# Antibody recognition of a DUF982 domain-containing protein from Phyllobacterium

Target sequence: MVSSVFQSVTLENSQIGRVETVSSIDEAAAFLLGGWPKKKSPLHLEARVACYEAQSGLVSIEAARSIFIEAAIEANIYIQQENLHELRVAGSK

Starting antibody Fv: VH: QVQLQQPGSELVRPGASVKLSCKASGYRYRFYSLHWVKQRPGQGLEWIGNIQSDDGKTNYNEKFKRKATLTVDTSSNTAYMELSSLTSEDSAVYFCTVSLSMYWGQGTSVTVSS VL: DVVMTQTPLSLPVSLGDQASISCRSSQSLLDSNGKNYLHWYLQKPGQSPKLLIYKELEDFSGVPDRFSGSGSGTDFTLKISRVEAEDLGVYFCSQLLKPPFTFGGGTKLEIK

In silico complex, binder last:
Amino acid sequence: MVSSVFQSVTLENSQIGRVETVSSIDEAAAFLLGGWPKKKSPLHLEARVACYEAQSGLVSIEAARSIFIEAAIEANIYIQQENLHELRVAGSK
Amino acid sequence: QVQLQQPGSELVRPGASVKLSCKASGYRYRFYSLHWVKQRPGQGLEWIGNIQSDDGKTNYNEKFKRKATLTVDTSSNTAYMELSSLTSEDSAVYFCTVSLSMYWGQGTSVTVSS
Amino acid sequence: DVVMTQTPLSLPVSLGDQASISCRSSQSLLDSNGKNYLHWYLQKPGQSPKLLIYKELEDFSGVPDRFSGSGSGTDFTLKISRVEAEDLGVYFCSQLLKPPFTFGGGTKLEIK
Repeated sequence: MVSSVFQSVTLENSQIGRVETVSSIDEAAAFLLGGWPKKKSPLHLEARVACYEAQSGLVSIEAARSIFIEAAIEANIYIQQENLHELRVAGSK
Repeated sequence: QVQLQQPGSELVRPGASVKLSCKASGYRYRFYSLHWVKQRPGQGLEWIGNIQSDDGKTNYNEKFKRKATLTVDTSSNTAYMELSSLTSEDSAVYFCTVSLSMYWGQGTSVTVSS
Repeated sequence: DVVMTQTPLSLPVSLGDQASISCRSSQSLLDSNGKNYLHWYLQKPGQSPKLLIYKELEDFSGVPDRFSGSGSGTDFTLKISRVEAEDLGVYFCSQLLKPPFTFGGGTKLEIK
């Protein structure tokens, strides 16, 4: 089911050192569990809660996405769209 | 850290209304969903409902749908709950919390007294 | 509405004892992903509730290892392996699977 789809977010998966994209609440929730740095930050828990509430219809998909991005920025794993082009040119495929 | 600031107490007369506030601070991200929870003295907790900060959408426990009205003022990062037609059954502590998570206000004690 | 039933209502202990608190739901709390939507809170006197266990067994930063949750479906248990003075208060379970979200009636953990 793709009812929780949002504009993709590009991240570095800290467990395997690869670039991944997330485009749904379910993918974001999975990434928060499996792709996050070992040292958790305060916004990591907030992002997990936001994804959970979005799955329950208690917070908007867009709000949950925004919180997920803020957590990723705090964890230094967020990749902005303009920087993604630079990574692809440098051979990060 | 997020802090949720609530007034400590409100003394009100039966039949009146009261508007409770919950101001979030220290939160880079304004609250995205804020919940209200009622606790009568010596009793358990009751979920009243939530409000989403981005579009103002609300979800209510049916028990409170005719009692509580939730609003938000995004410019001040403040959520409000108005309780109408107060009776002694409305005397309780009212908590706000973000996502039923680790951030709770300290609660507002509402006393409905003749 | 999902009814949450906690036992016991009062649990007197000595410091260092193991404590066990039961929570039952009137409906299964298991979601389609195999996760149970049950949480545990501690409320100390004069304070707001504090979340102990999010979603079933997941630890939160700052929650001591002596707390553990177990169970599935409709029967859940919170265990405290060695009770300390700061653990005293009222424990609540809650379900967050189906609105309206509901709470157990509480279990008061107190010294004998």

The site is a largely helical surface with an adjoining loop, Gly57 to Ser60. It mixes nonpolar side chains, such as Leu45, Val49 and Leu58, with the acidic Glu46, Glu53 and Glu70. Initially, VH meets both helices and loop, while VL rests on Leu45, Tyr52 and Leu58.

All structures and binding outcomes here come from computation, not experiment. Antibody residues are marked VH or VL and numbered sequentially along each chain; unmarked residues belong to the target. Each trial mutates the reference, the best design so far, and is compared with it.

## Trial 1: VH D55N, VL N33Y

The change is VH D55N with VL N33Y, and the predicted hold on the target is tighter. Neither original residue has a steady contact. In CDR-L1, the longer VL Tyr33 packs against Asp26 and hydrogen-bonds to its backbone, while VH Asn55 in CDR-H2 only grazes Ser60. VH Gln52 also gains a hydrogen bond to the Gly57 backbone. The mutations share the credit, and both enter the reference.

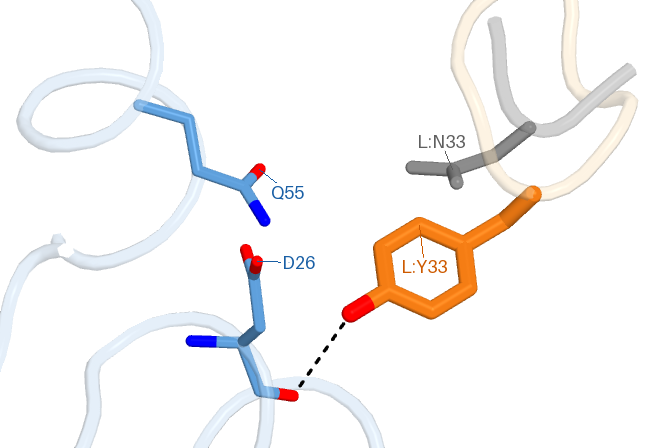
VL N33Y beside Asp26 and Gln55, with the old side chain gray, the new one orange and target residues blue. Only one of the repeated predictions is pictured each time, with dashes for its possible hydrogen bonds; only those that persist from model to model count as bonds in the text.

## Trial 2: VH Y29F, S101L, M102F

If the binder undergoes VH Y29F, S101L and M102F, its complex is predicted to form less readily. In CDR-H3, VH Leu101 reaches Val49, which the serine did not, and VH Phe102 adds Val49 to the methionine's contact with Leu45. VH Phe29 loses only the tyrosine's faint touch on Glu46. These contacts do not explain the decline, and the reference stands.

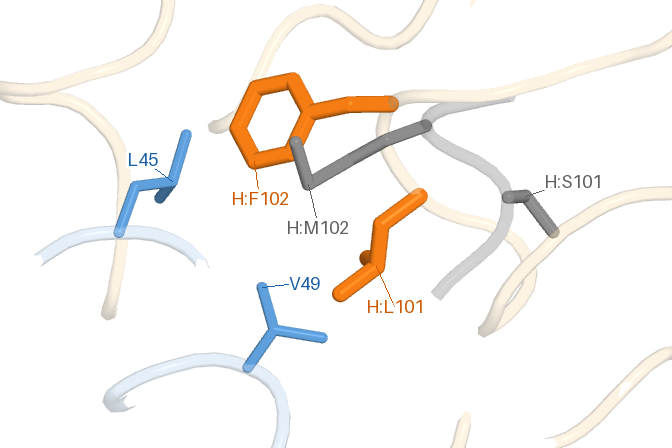
VH M102F and S101L beside Leu45 and Val49.

## Trial 3: VH F31L, S101I, VL P99L

The modelled effect of VH F31L, VH S101I and VL P99L is improved engagement. VH Ile101 packs against Val49, and VL Leu99 in CDR-L3 against Leu58, where serine and proline made no steady contact. VH position 31 stays unengaged. Covering nonpolar surface with aliphatic side chains plausibly helps, although reaching Val49 was not sufficient in trial 2. All three mutations are carried forward.

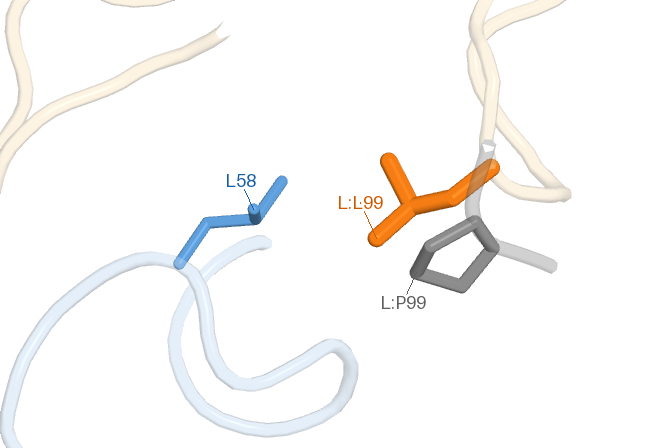
VL P99L beside Leu58.

## Trial 4: VH Y29F, S33A, VL Y37Q

With VH Y29F, VH S33A and VL Y37Q applied, predicted binding is reduced. VH Ser33 in CDR-H1 hydrogen-bonds to Glu53 and the Leu58 backbone and packs against Val59; alanine, lacking the hydroxyl, merely brushes them. VL Gln37 preserves packing on Tyr52, and VH position 29 has no steady contact either way. The missing hydroxyl is the likeliest cause, and the mutations are dropped.

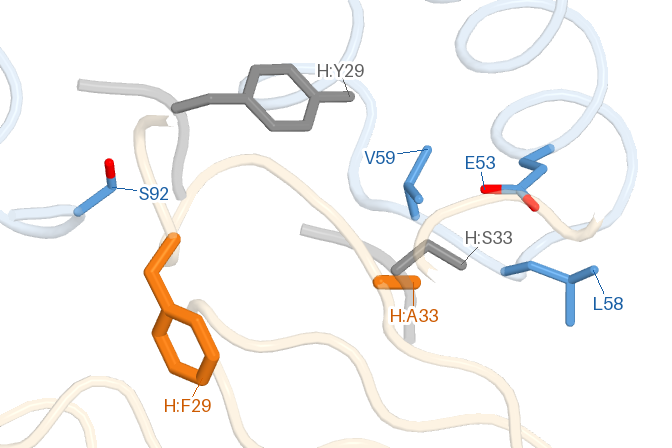
VH S33A and Y29F with Glu53, Leu58 and Val59, the old binder overlaid on the new pose.

## Trial 5: VH S33W, Y103K, VL E56D

When VH S33W, VH Y103K and VL E56D are introduced, the predicted complex is far weaker. No reliable pose emerges, so only the former contacts offer clues. Tryptophan may be too large for the place VH Ser33 occupies against the target loop. The mutations also endanger the hydrogen bond from VH Tyr103 to Glu46 and the salt bridge from VL Glu56 to Arg48. None is kept.

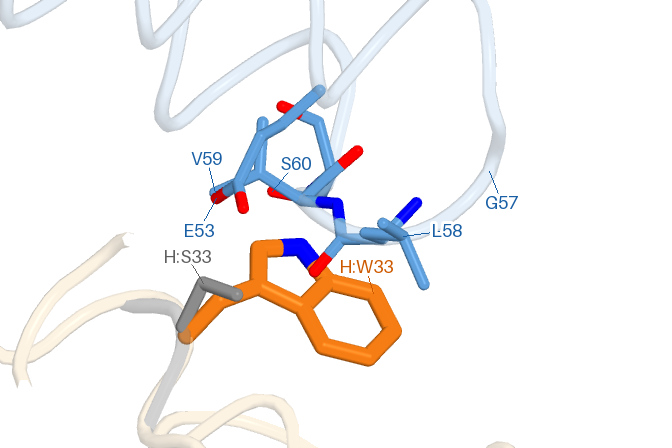
VH S33W near Glu53 and Gly57 to Ser60, the variant overlaid on the earlier pose.

## Trial 6: VH D54F, VL L57D

The change is VH D54F with VL L57D, and the modelled hold is much looser. VH Phe54 cannot reproduce the aspartate's hydrogen bond to Ser60. In CDR-L2, VL Asp57 trades the leucine's packing on Leu45 and Arg48 for a salt bridge to Arg48, and the pose shifts. The new charge pair apparently cannot offset these losses, so the reference remains.

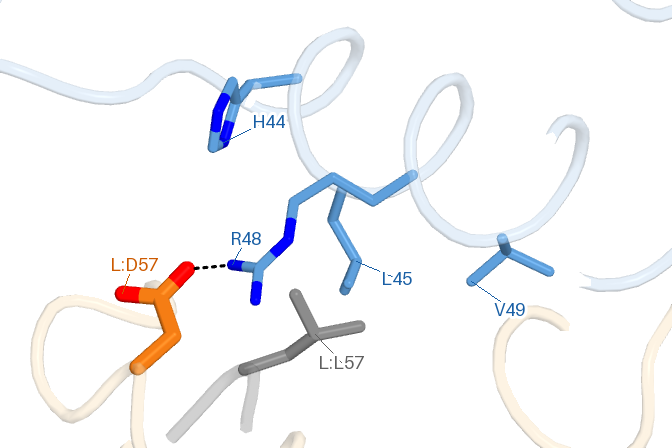
VL L57D beside His44, Leu45, Arg48 and Val49.

## Trial 7: VH R28K, N50F, VL L96Y

If the binder undergoes VH R28K, VH N50F and VL L96Y, the complex is expected to form far less readily. In the reference, VH Arg28 pairs with Glu70, VH Asn50 hydrogen-bonds to the Leu58 backbone, and the VL Leu96 backbone bonds to Tyr52. The variant cannot be placed with confidence. Two added aromatic rings may crowd the interface, but the cause is unresolved and the set is discarded.

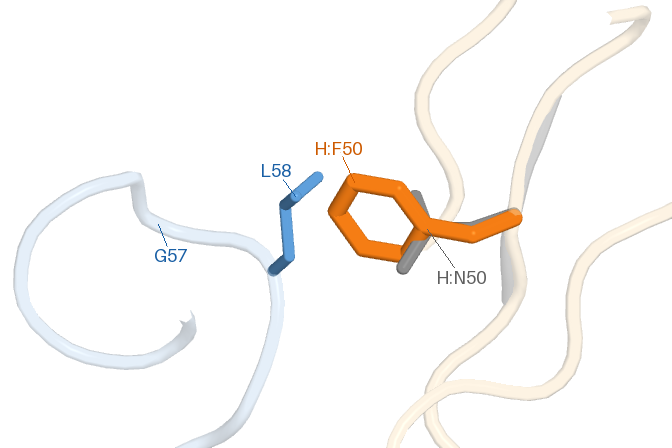
VH N50F near Gly57 and Leu58, the variant overlaid on the earlier pose.

## Trial 8: VH D54L, Y103F

The computed effect of VH D54L and Y103F is sharply reduced engagement. Each removes a hydrogen-bonding group: the carboxylate facing Ser60 and the hydroxyl facing Glu46. No dependable pose remains, suggesting that at least one of these polar contacts matters. The reference is unchanged.

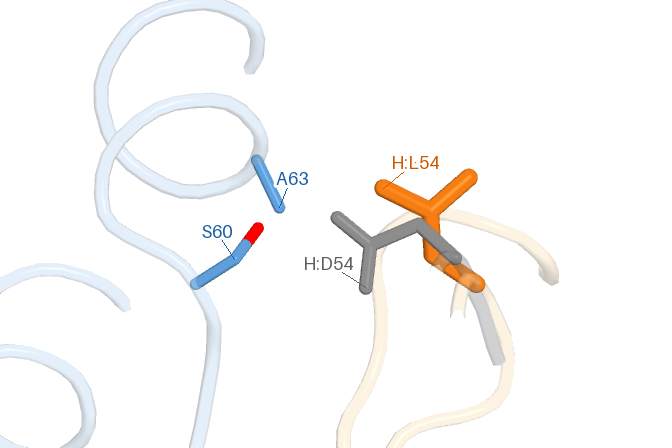
VH D54L beside Ser60 and Ala63.

## Trial 9: VH D54N, VL L57P

With VH D54N and VL L57P applied, predicted binding is reduced. Asparagine, similar in size to aspartate, retains the hydrogen bond to Ser60, whereas VL Pro57 gives up the packing on Leu45 and Arg48. This points toward the lost leucine, although the lost charge may contribute. Neither mutation is retained.

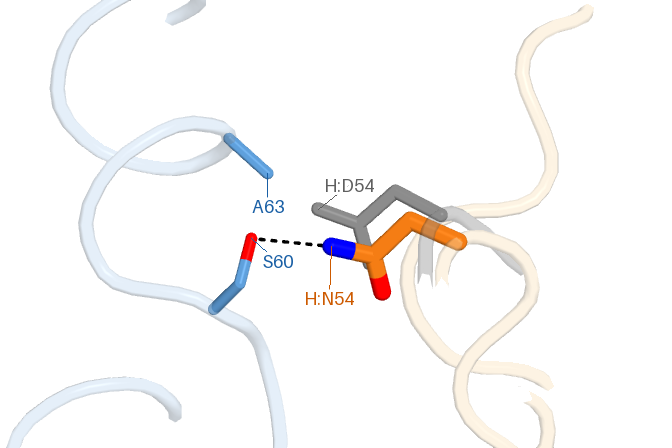
VH D54N beside Ser60 and Ala63.

## Trial 10: VH Q52Y, D54E

When VH Q52Y and D54E are introduced, the modelled complex is much weaker. VH Tyr52 still engages Val59 and Ser60 but loses the glutamine's bond to the Gly57 backbone and its packing on Leu58. The longer VH Glu54 only skims Ser60, and VH Ser33 loses its bond to the Leu58 backbone. The target loop seems to require a precise fit, and the reference stays.

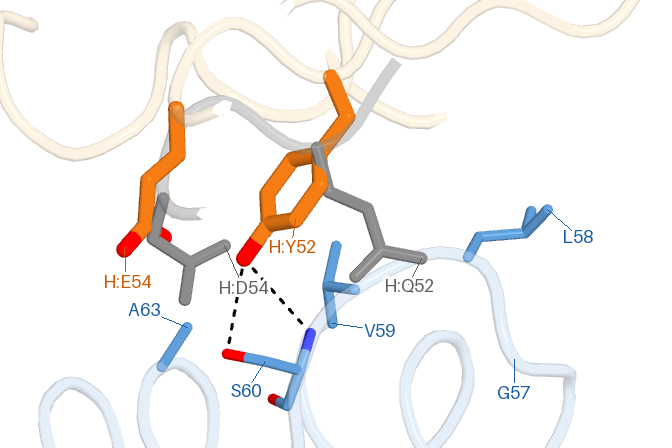
VH Q52Y and D54E beside Gly57 to Ser60 and Ala63.

## Trial 11: VH Y32R, VL L96V

The change is VH Y32R with VL L96V, and the predicted hold is tighter. VH Tyr32 packed against Ala63 and Ile67; the arginine instead lies over Ala50 and forms salt bridges with Glu46 and Glu53. VH Arg30 also gains bonds to Ser66 and Glu70. Charge complementarity probably outweighs the losses, which include the VL position 96 bond to Tyr52 and the VH Asn50 contacts with Leu58. Both mutations join the reference.

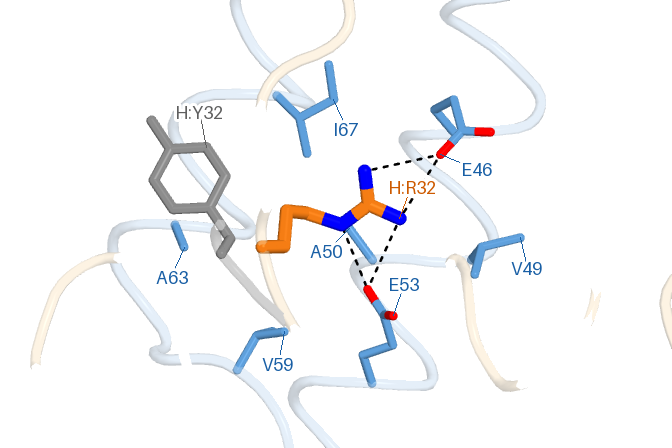
VH Y32R among Glu46, Ala50, Glu53, Ala63 and Ile67.

## Trial 12: VH M102F, VL Y37Q

If the binder undergoes VH M102F and VL Y37Q, its complex is predicted to form less readily. Both replace marginal contacts with packing: VH Phe102 on Leu45, Glu46 and Val49, and VL Gln37 on Tyr52. However, the pose shifts, separating VH Arg30 from Ser66 and Glu70, and VH Arg32 from Ala50. Local gains seem to come at a cost elsewhere, and the pair is dropped.

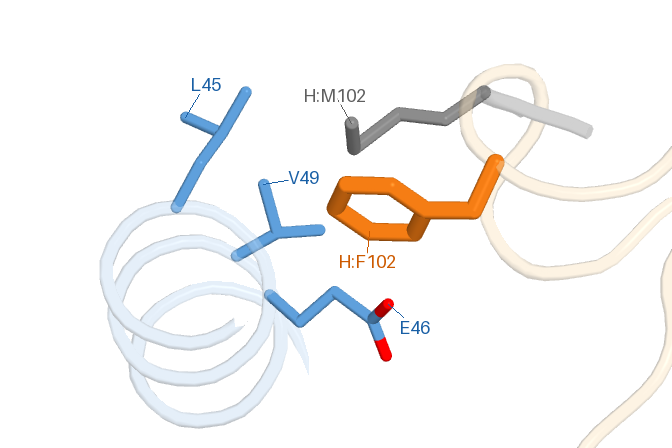
VH M102F beside Leu45, Glu46 and Val49, the old binder overlaid on the new pose.

## Trial 13: VH Y27K, R32E, S99W

The modelled effect of VH Y27K, R32E and S99W is greatly reduced engagement. VH Glu32 forfeits both salt bridges and lies against Val59, Ala63 and Ile67, poor partners for a carboxylate. VH Lys27 loses the tyrosine's packing on Pro42 and bond to Glu74. VH Trp99 packs on Glu46 and Val49 but sacrifices the serine's hydrogen bond to Glu46. Any of these losses could contribute, and the reference holds.

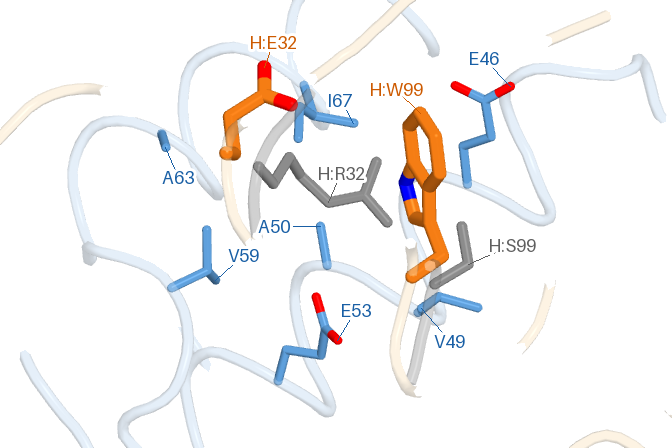
VH R32E and S99W with Glu46, Val49, Glu53, Val59, Ala63 and Ile67.

## Trial 14: VH S99A, Y103T, VL L99Y

With VH S99A, VH Y103T and VL L99Y applied, predicted binding is greatly reduced. No trustworthy pose is found. Alanine cannot keep the hydrogen bond from VH Ser99 to Glu46, and tyrosine may be too bulky where VL Leu99 meets Leu58. VH Tyr103 only brushed Leu45 and Glu46, so its role is unclear. None is carried forward.

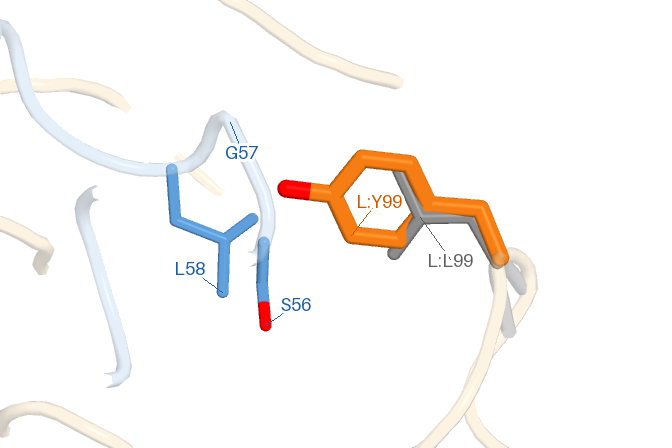
VL L99Y near Ser56, Gly57 and Leu58, the variant overlaid on the earlier pose.

## Trial 15: VH R28T, VL Y33A

When VH R28T and VL Y33A are introduced, the predicted complex is about as tight as before. The shorter side chains abandon packing on Leu43 and a hydrogen bond to Asp26, respectively, while VH Met102 gains packing on Val49. Those outlying contacts appear dispensable here, which cautions against crediting VL Tyr33 alone for trial 1. The reference is kept.

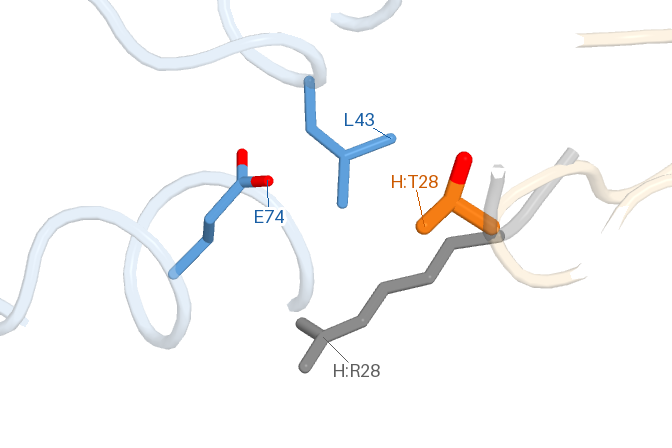
VH R28T beside Leu43 and Glu74.

## What the target asks of a binder

The best design is that of trial 11, carrying VH F31L, Y32R, D55N and S101I with VL N33Y, L96V and P99L. Its predicted binding is far better than the starting antibody's, although confidence in the modelled interface is only moderate.

Final sequence: VH: QVQLQQPGSELVRPGASVKLSCKASGYRYRLRSLHWVKQRPGQGLEWIGNIQSDNGKTNYNEKFKRKATLTVDTSSNTAYMELSSLTSEDSAVYFCTVSLIMYWGQGTSVTVSS VL: DVVMTQTPLSLPVSLGDQASISCRSSQSLLDSYGKNYLHWYLQKPGQSPKLLIYKELEDFSGVPDRFSGSGSGTDFTLKISRVEAEDLGVYFCSQVLKLPFTFGGGTKLEIK

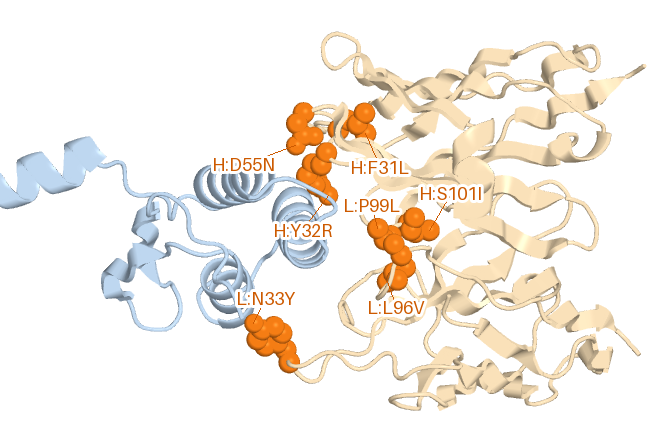
The final complex, with the target pale blue, the binder pale orange and side chains that differ from the start as orange spheres.

Because mutations came in groups, preferences at individual positions remain inferences. On the acidic helical surface, the predictions favor arginine at VH 32 to bridge Glu46 and Glu53, arginine at VH 30 for Glu70, and serine at VH 99 for Glu46. Along the Gly57 to Ser60 loop, they favor closely fitted polar groups: VH Ser33, Gln52 and Asp54. Nonpolar patches suit leucine, with VL Leu57 against Leu45 and the Arg48 side chain, and VL Leu99 joining VL Phe101 against Leu58.

The predictions disfavor new aromatic bulk beside the loop or at VH 99 and 102, negative charge at VH 32, and the replacement of VL Leu57 or VH Tyr103. Extra packing is seldom favored when it comes at the expense of established hydrogen bonds and salt bridges.